Biochemist: What surface of the target does this antibody Fv cover?

Structural biologist: A patch of helices and adjoining loops, rich in arginine and lysine, on a bacterial core-binding (CB) domain-containing protein. All structures and binding outcomes here are computed, not measured.

Biochemist: The target sequence is MKPDDSWVNDWRYGLVPEKEREVSGHLLGVFQDFWRWAQLDQKSKTTRQRYGGALHALGGWAVEQIAEGKASEDVYQLLVEATSGGDGPLIHLDSEEWQRELDMVCRKLYQFLVSQS

The starting Fv is VH: EVQLQESGPSLVKPSQTLSLTCSVTGDSITDDEWSWIRKFPGNKLEYMGYIEDDGSANYHPSLKSRISITRDTSKNQYYLQLNSVTTEDTATYYCASEEHLVWGAGTTVTVSS VL: DIVLTQSPATLSVTPGDSVSLSCRASQSVHNLLHWYQQKSHESPRLLIKYATTLLSGIPSRFSGSGSGTDFTLSINSVETEDFGMYFCQQDLVWPYTFGGGTKLEIK

The predicted pose of the binder on its target:
């Protein structure tokens, strides 16, 4: 379950459709670059599913934040701000395990984001 | 709550293989990343490598030809194997959790004839 | 590899003194710089993560500052239990590396 063009369709919040599509394209590009940087094609199916699920959820959250006017429309800046404290945004309020997986992936994503300067 | 304990020999002869076990309680080893770190005489620390939640291992480049980090999920243990040791491998060896940020108590290994 | 240079190597103080320990990185590590304490016959204990974030249960007399290449661990009013080794560690770039340590000892 690696990032692909279908994710853009999944991230439709509906409030500002044209902006949401634009932002989703940028998010997908960042996540695809991260996927290559972390060499996730070389990892187990379980690891790819964990990363894919976490990135997909993070993307949906990011699109929602931008659509509601709650965050920077600069995707790179939004992702850095969301991950710079060592955890991701609180997304999985009813699942400690899924939130823990998200937080682990976000720590790796943050390493990637800051390494790209 | 999460606890790590190293075990293995305290003395290993040069050219032999050093084998250590880290026993983990309070969390599943499939839910975290787990590392081996060693402290040399003189207080120098080296991050030797870590094993990911799926069992994939990552090794320090200087050790890559002779190190192996593996696990047994049924025992909730992970292992260090270091081949062809020399006296320069004499150190205190620690296992550590990457998510919980806790270390085991450490085990001192002397490499000597 | 990113080299972390800690200074001074040894810092001799009297309980009640305030001190600053330095860690300098050979290239930017952003805020991915962490501080550990190790007392004699104990395992290292994480004090500060991400340059400035104090871990739960660590006394408030400890604080961290800096980003990029220059980092400081400060101890306000040193207590007798604070004596020991202090290490900085970066985890931005593999392989992850530690500083050479600062020994905080009683004067």
């Amino acid at each position: 379950m690696k990032p692909d063009d279908s994710w853009v369709n999944d991230w439709r919040y509906g409030l500002v459709p044209e902006k949401e599509r634009e932002v989703s394209g940028h998010l997908l590009g960042v996540f695809q670059d991260f996927w290559r940087w972390a060499q996730l094609d070389q990892k187990s199916k379980t690891t790819r599913q964990r990363y894919g699920g976490a990135l997909h959820a993070l993307g949906g959250w990011a699109v929602e934040q931008i659509a509601e006017g709650k965050a920077s429309e600069d995707v790179y800046q939004l992702l850095v701000e969301a991950t710079s404290g060592g955890d991701g945004p609180l997304i999985h309020l009813d699942s400690e395990e899924w939130q823990r997986e998200l937080d682990m992936v976000c720590r790796k994503l943050y390493q990637f984001l800051v390494s790209q300067s | 709550e999460v606890q790590l304990q190293e075990s293995g020999p305290s003395l290993v002869k040069p050219s032999q293989t050093l084998s250590l076990t880290c026993s983990v309680t309070g969390d599943s080893i499939t839910d975290d990343e787990w590392s081996w770190i060693r402290k040399f005489p003189g207080n120098k620390l080296e991050y030797m490598g870590y094993i990911e939640d799926d069992g994939s291992a990552n090794y320090h480049p200087s050790l890559k030809s002779r190190i192996s980090i593996t696990r047994d999920t049924s025992k909730n243990q992970y292992y260090l194997q270091l081949n062809s040791v020399t006296t320069e491998d004499t150190a205190t060896y620690y296992c550590a959790s990457e998510e919980h940020l806790v270390w085991g108590a450490g085990t001192t290994v002397t490499v000597s004839s | 590899d990113i080299v972390l240079t800690q200074s001074p190597a040894t810092l001799s103080v009297t309980p009640g003194d305030s001190v600053s320990l330095s860690c300098r990185a050979s290239q930017s590590v952003h805020n991915l710089l962490h501080w550990y304490q190790q007392k004699s016959h104990e395992s290292p204990r994480l004090l500060i993560k991400y340059a400035t974030t104090l871990l739960s249960g660590i006394p408030s007399r400890f604080s961290g500052s800096g980003s990029g290449t220059d980092f400081t661990l400060s101890i306000n009013s040193v207590e007798t239990e604070d004596f020991g080794m202090y290490f900085c560690q970066q985890d931005l770039v593999w392989p992850y590396t530690f500083g050479g340590g600062t020994k905080l000892e009683i004067k």

H: and L: mark the binder's heavy and light chains, and unprefixed residues are the target's. Numbering runs sequentially along each chain, not by an antibody scheme.

H:Asp54 in CDR-H2 rests against Ser44 and hydrogen-bonds to its backbone. Does H:D54E tend to improve or spoil binding?

Structural biologist: It is predicted to do neither, so the starting design remains the current lead. The longer glutamate leaves Ser44 for Thr47, and H:His100 loses its hydrogen bond to Arg100. The Ser44 contact seems dispensable.

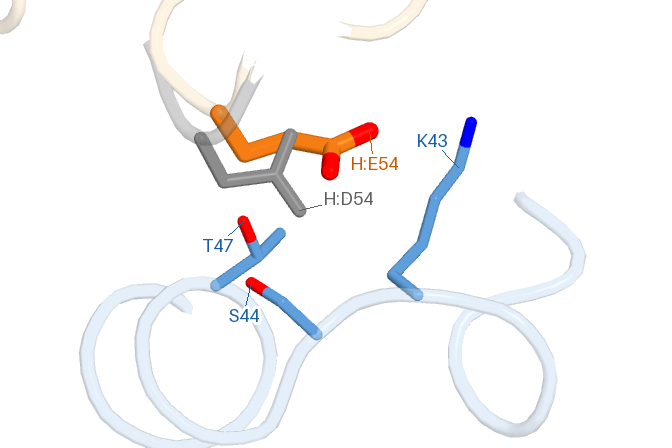
H:D54E near Lys43, Ser44 and Thr47, with the old side chain gray, the new one orange and target residues blue. These views use one predicted model apiece and draw its polar contacts as dashes; the discussion ignores those that don't recur across predictions.

Biochemist: L:Asn31 in CDR-L1 hydrogen-bonds to the Ser84 backbone and to Tyr110, which it also packs against. Does L:N31I gain or lose affinity?

Structural biologist: It loses a great deal of predicted affinity. The variant has no reliable modelled pose, so its contacts are unknown. Isoleucine lacks the amide that links that loop and helix, which is probably the trouble.

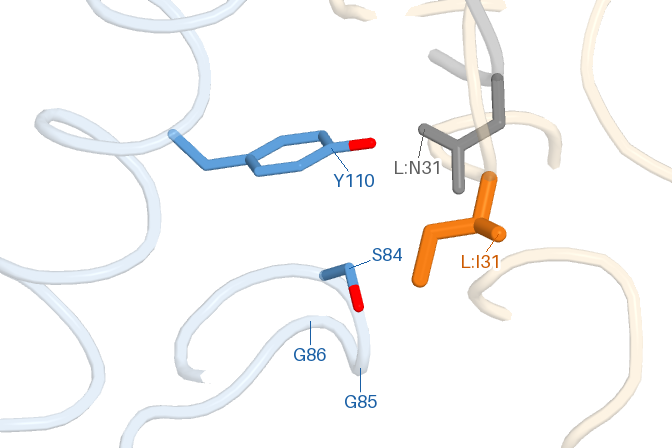
L:N31I beside Ser84, Gly85, Gly86 and Tyr110.

Biochemist: H:Thr30 in CDR-H1 hydrogen-bonds through its backbone to Arg50. Is H:T30R bad news?

Structural biologist: Yes, predicted binding suffers. The arginine finds no stable partner, and the bond from H:His100 to Arg100 goes, despite some new packing elsewhere. A positive charge is probably unwelcome so near Arg50.

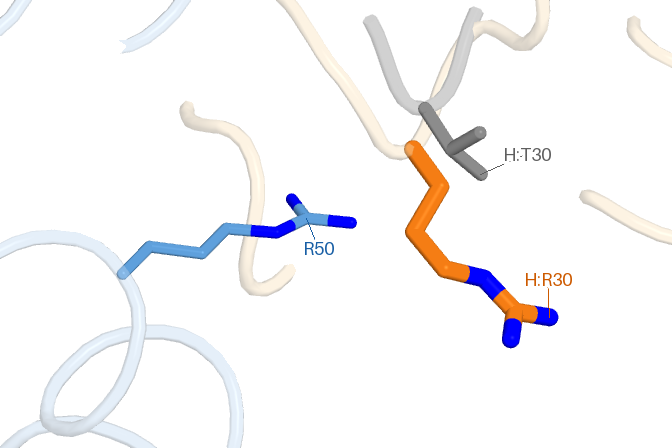
H:T30R beside Arg50.

Biochemist: Next door, H:Asp31 makes a backbone hydrogen bond to Arg100 and lies close to Glu97. How does binding shift, if at all, with H:D31L?

Structural biologist: It shifts upward in the prediction, and this variant becomes the current lead. Leucine keeps the backbone bond, though H:His100 lets go of Arg100. The likely benefit is removing a negative charge that Glu97 repels.

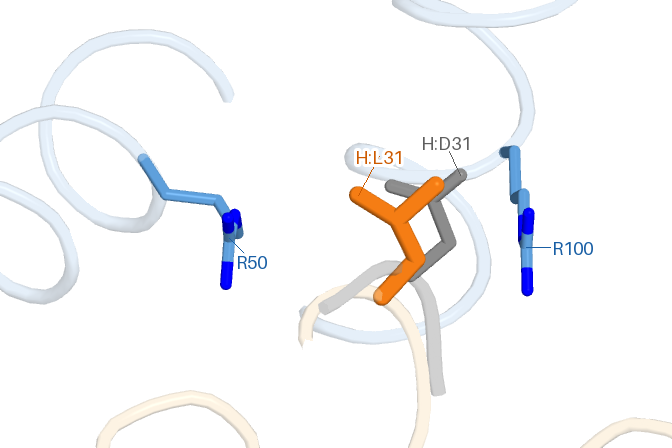
H:D31L with Arg50 and Arg100.

Biochemist: In that lead, L:Leu92 of CDR-L3 lies against Gln111, Val114 and Ser115. Would L:L92H strengthen the grip?

Structural biologist: No, the predicted grip weakens. Histidine touches only Val114, and L:Tyr96 loses its hydrogen bond to Gln111. A flat, polar ring may fit this helix less well than leucine's branched hydrocarbon.

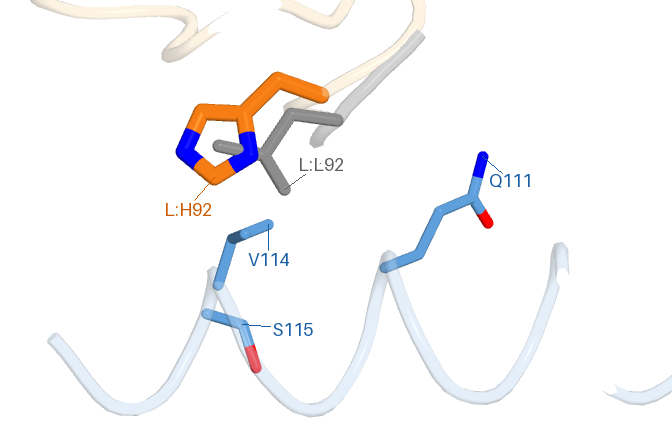
L:L92H against Gln111, Val114 and Ser115.

Biochemist: L:Tyr50 in CDR-L2 covers Gly85, Gly86 and Tyr110. Does L:Y50R, paired with L:L92R at the leucine we just discussed, hold the target more firmly than the current lead?

Structural biologist: No, far less firmly, by prediction. L:Arg50 hydrogen-bonds to the Thr83 and Ser84 backbones and packs against Gly86 and Tyr110, while L:Arg92 bonds to the Val114 backbone. But the bonds from H:Leu31 to Arg100 and L:Tyr96 to Gln111 disappear. Trading snug packing for positive charge on a basic surface may be costly, though neither replacement can be blamed alone.

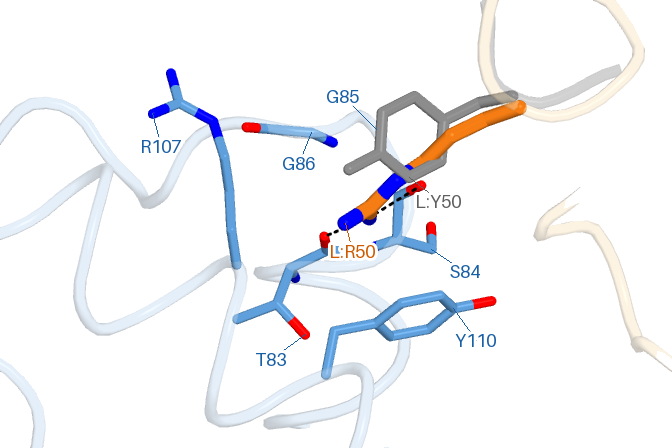
L:Y50R among Thr83, Ser84, Gly85, Gly86, Arg107 and Tyr110.

Biochemist: Back to H:Asp54, on Ser44. Does H:D54S improve or spoil binding?

Structural biologist: It seems to do neither in the prediction, and the lead stands. Serine settles against Lys43 and Thr47. Meanwhile H:Glu52 gains a salt bridge to Lys108, and H:Asp53 reaches Tyr51 and Met104. This position appears to accept varied polar side chains.

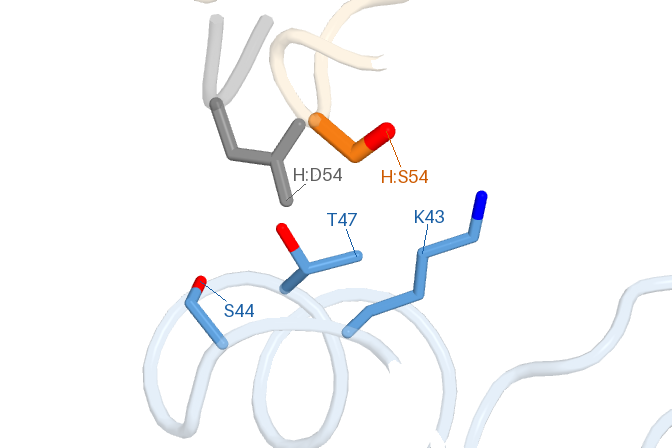
H:D54S near Lys43, Ser44 and Thr47.

Biochemist: Does L:L92Y, replacing the leucine on Gln111, Val114 and Ser115, gain or lose affinity?

Structural biologist: It loses predicted affinity. Tyrosine keeps only Val114. L:Leu32 picks up Gln111, but L:Tyr96 loses its bond to that residue, and H:Leu31 its bond to Arg100. Every replacement for L:Leu92 so far disturbs L:Tyr96, suggesting that leucine's shape helps seat the loop.

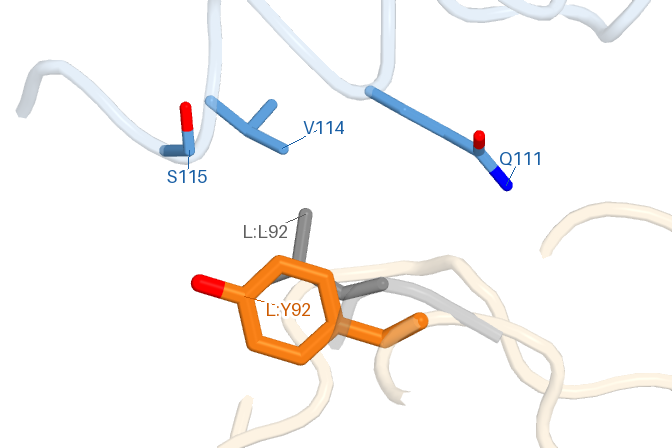
L:L92Y against Gln111, Val114 and Ser115.

Biochemist: H:Glu99 in CDR-H3 lies along Arg100 and forms a salt bridge with it. Is H:E99I bad news?

Structural biologist: Yes, binding is expected to suffer. Isoleucine touches Met104 instead, and H:Leu31 also releases Arg100. L:Lys49 gains a salt bridge to Asp87 but sits near the like-charged Arg107. The weaker engagement of Arg100 is the likely cost.

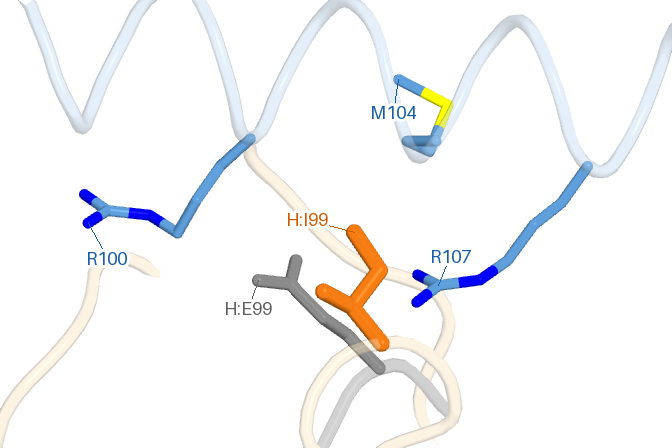
H:E99I with Arg100, Met104 and Arg107.

Biochemist: L:His30 in CDR-L1 rests on Val114 and, in the current lead, hydrogen-bonds to its backbone. How does binding shift with L:H30F?

Structural biologist: The predicted shift is downward. Phenylalanine still rests on Val114 but has no ring nitrogen for hydrogen bonding, which may account for the drop.

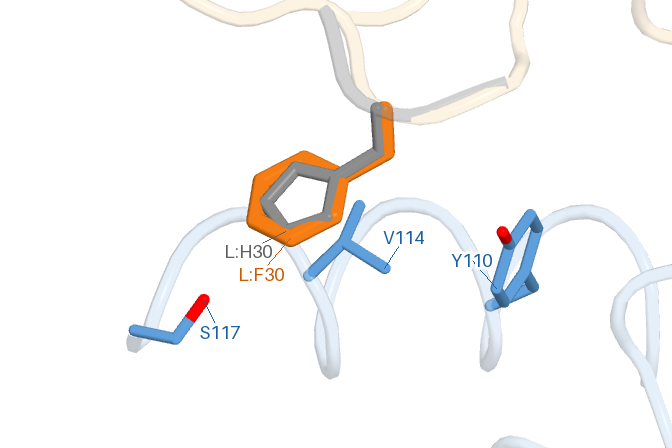
L:H30F near Tyr110, Val114 and Ser117.

Biochemist: H:Glu33 in CDR-H1 forms a salt bridge with Lys108, and L:Tyr50 covers the glycines and Tyr110. Would H:E33R with L:Y50L strengthen the grip?

Structural biologist: No, the modelled grip weakens. H:Arg33 presses against Lys108, turning attraction into repulsion, and L:Leu50 reaches only Gly85. H:Ser56 gains a hydrogen bond to Lys43, apparently too little to compensate. Either replacement could be responsible.

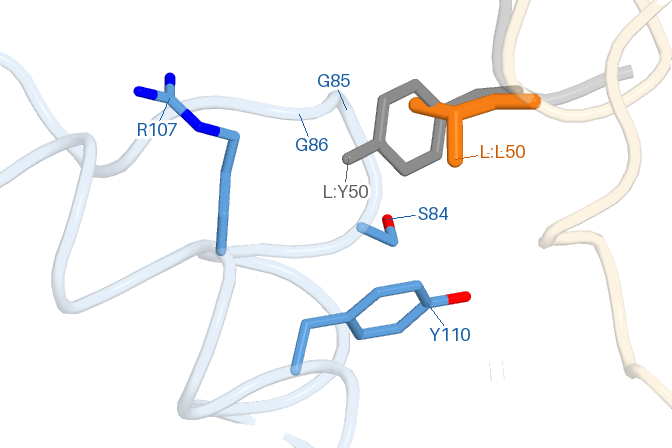
L:Y50L among Ser84, Gly85, Gly86, Arg107 and Tyr110.

Biochemist: H:Glu52 in CDR-H2 pairs with Lys43. Does H:E52I, with L:Y50H at that same tyrosine, leave the target more firmly bound?

Structural biologist: No, much less firmly in the prediction. Isoleucine touches Lys43 without pairing with its charge. Histidine keeps the glycines and bonds to the Ser84 backbone, but loses Tyr110. H:Asp53 gains a bond to Thr47, while H:Leu31 loses its bond to Arg100. The missing salt bridge and the smaller ring are both plausible causes.

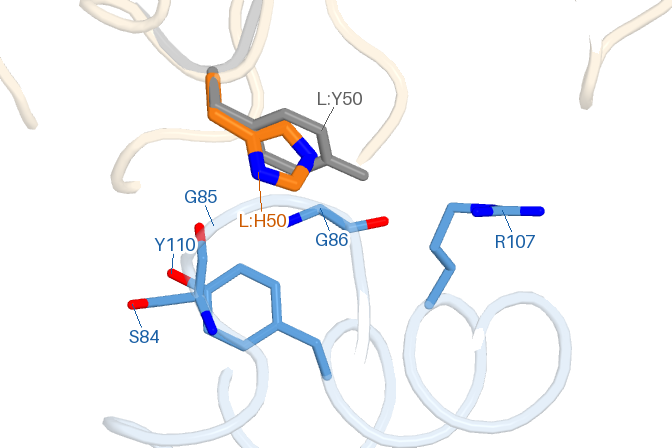
L:Y50H among Ser84, Gly85, Gly86, Arg107 and Tyr110.

Biochemist: H:Leu31 has its backbone bond to Arg100, and H:Asp53 in CDR-H2 a salt bridge to Arg50. Does H:L31F with H:D53E improve or spoil binding?

Structural biologist: Neither, as predicted, so the lead is unchanged. Phenylalanine packs against Arg50 and Arg100, while glutamate merely grazes Thr47, Arg50, Tyr51 and Met104. The ring's contact with the arginines may offset the lost polar interactions.

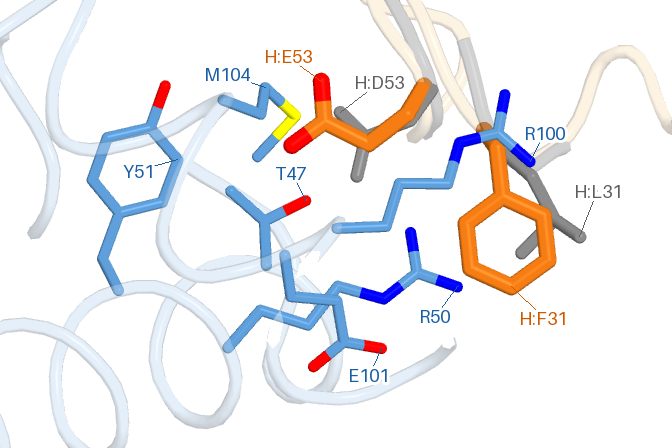
H:L31F and H:D53E amid Thr47, Arg50, Tyr51, Arg100, Glu101 and Met104.

Biochemist: The heavy chain's own H:Tyr50, in CDR-H2, just brushes Lys108, and H:Glu99 pairs with Arg100. Does H:Y50W with H:E99Y gain or lose affinity?

Structural biologist: It gains predicted affinity and becomes the current lead. Tryptophan likewise only brushes Lys108. H:Tyr99 spans Arg100 and Met104, and its backbone hydrogen-bonds to Arg107, as does that of H:Glu98. H:Asp32 now supplies a salt bridge to Arg100. Unlike isoleucine, tyrosine keeps Arg100 engaged, so the contacts point to it, but no variant separates it from the tryptophan.

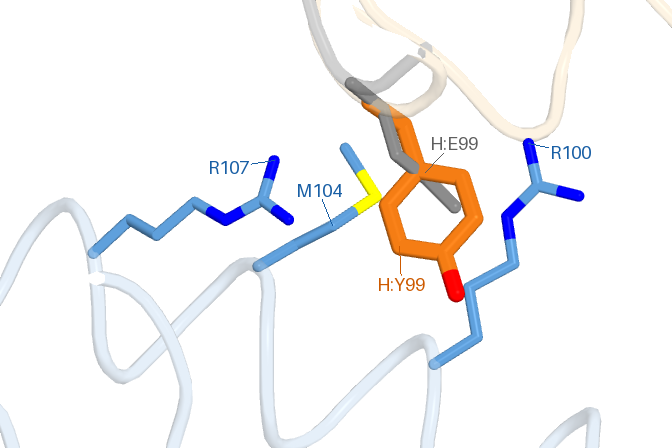
H:E99Y with Arg100, Met104 and Arg107.

Biochemist: H:Asp53 now bonds to Thr47 as well as pairing with Arg50, while L:Leu55 in CDR-L2 has no lasting target contact. Is H:D53F with L:L55E bad news?

Structural biologist: No, the prediction is neutral, and the lead stays. Phenylalanine nestles against Arg50, Tyr51 and Met104, and L:Glu55 finds no partner either. H:Leu31 also meets Glu97, and H:Glu33 meets Met104. Packing seems able to stand in for the aspartate's polar contacts.

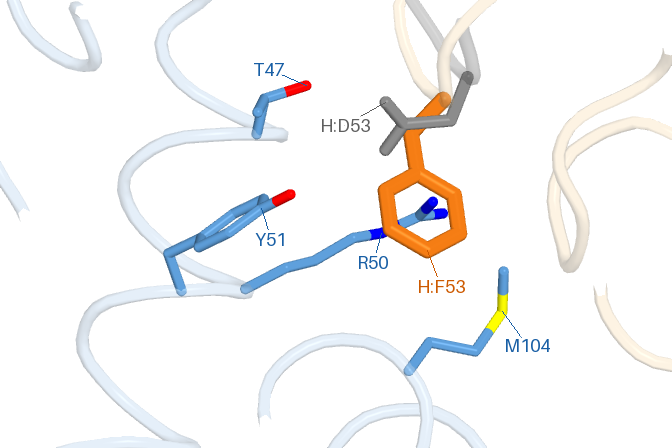
H:D53F against Thr47, Arg50, Tyr51 and Met104.

Biochemist: H:Ser56 in CDR-H2 makes no consistent contact with the target. How does binding shift with H:S56D?

Structural biologist: Predicted binding hardly shifts, so the replacement is not kept. Aspartate forms a salt bridge with Lys43, but that lysine already has H:Glu52, and another partner may add little.

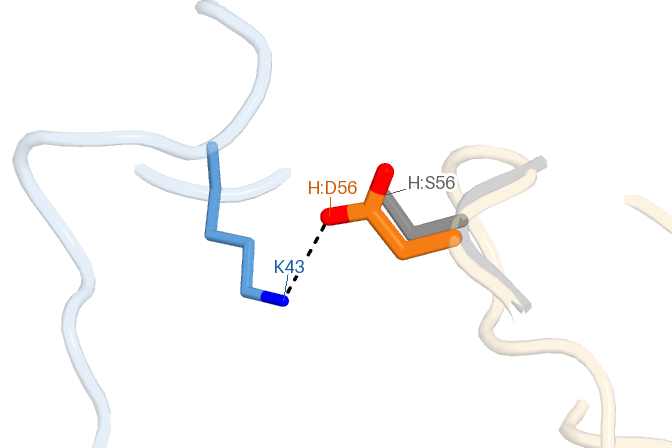
H:S56D beside Lys43.

Biochemist: Which design is best overall?

Structural biologist: The one carrying H:D31L, H:Y50W and H:E99Y. It is predicted to bind far better than the start, with a confidently modelled interface.

Its sequence is VH: EVQLQESGPSLVKPSQTLSLTCSVTGDSITLDEWSWIRKFPGNKLEYMGWIEDDGSANYHPSLKSRISITRDTSKNQYYLQLNSVTTEDTATYYCASEYHLVWGAGTTVTVSS VL: DIVLTQSPATLSVTPGDSVSLSCRASQSVHNLLHWYQQKSHESPRLLIKYATTLLSGIPSRFSGSGSGTDFTLSINSVETEDFGMYFCQQDLVWPYTFGGGTKLEIK

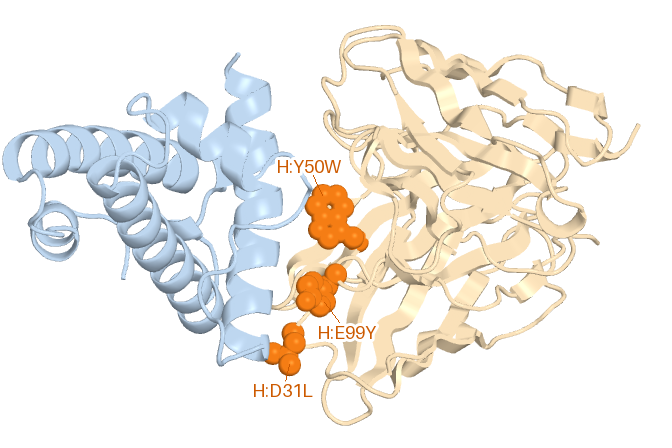
The final complex, with the target pale blue, the binder pale orange and side chains that differ from the start as orange spheres.

Biochemist: So what does this target want from a binder?

Structural biologist: The predictions favor an acidic heavy-chain face: H:Asp27 and H:Asp32 at Arg100, H:Glu33 at Lys108 and H:Glu52 at Lys43, though none is tested alone. Within that face, they favor an uncharged side chain at position 31, near Glu97, and tyrosine at 99 across Arg100 and Met104, accompanied by H:Trp50. Heavy positions 53, 54 and 56 look tolerant.

On the light chain they favor the original residues: the L:Asn31 amide between Ser84 and Tyr110, the polar L:His30 ring and compact L:Leu92 at Val114, and L:Tyr96 bonded to Gln111. L:Tyr50 over the glycine loop also looks worth keeping, although it is only ever replaced in combination.

They argue against adding arginine opposite this basic surface, stripping hydrogen-bonding groups from L:His30 or L:Asn31, putting a ring in place of L:Leu92, and leaving heavy position 99 out of reach of Arg100.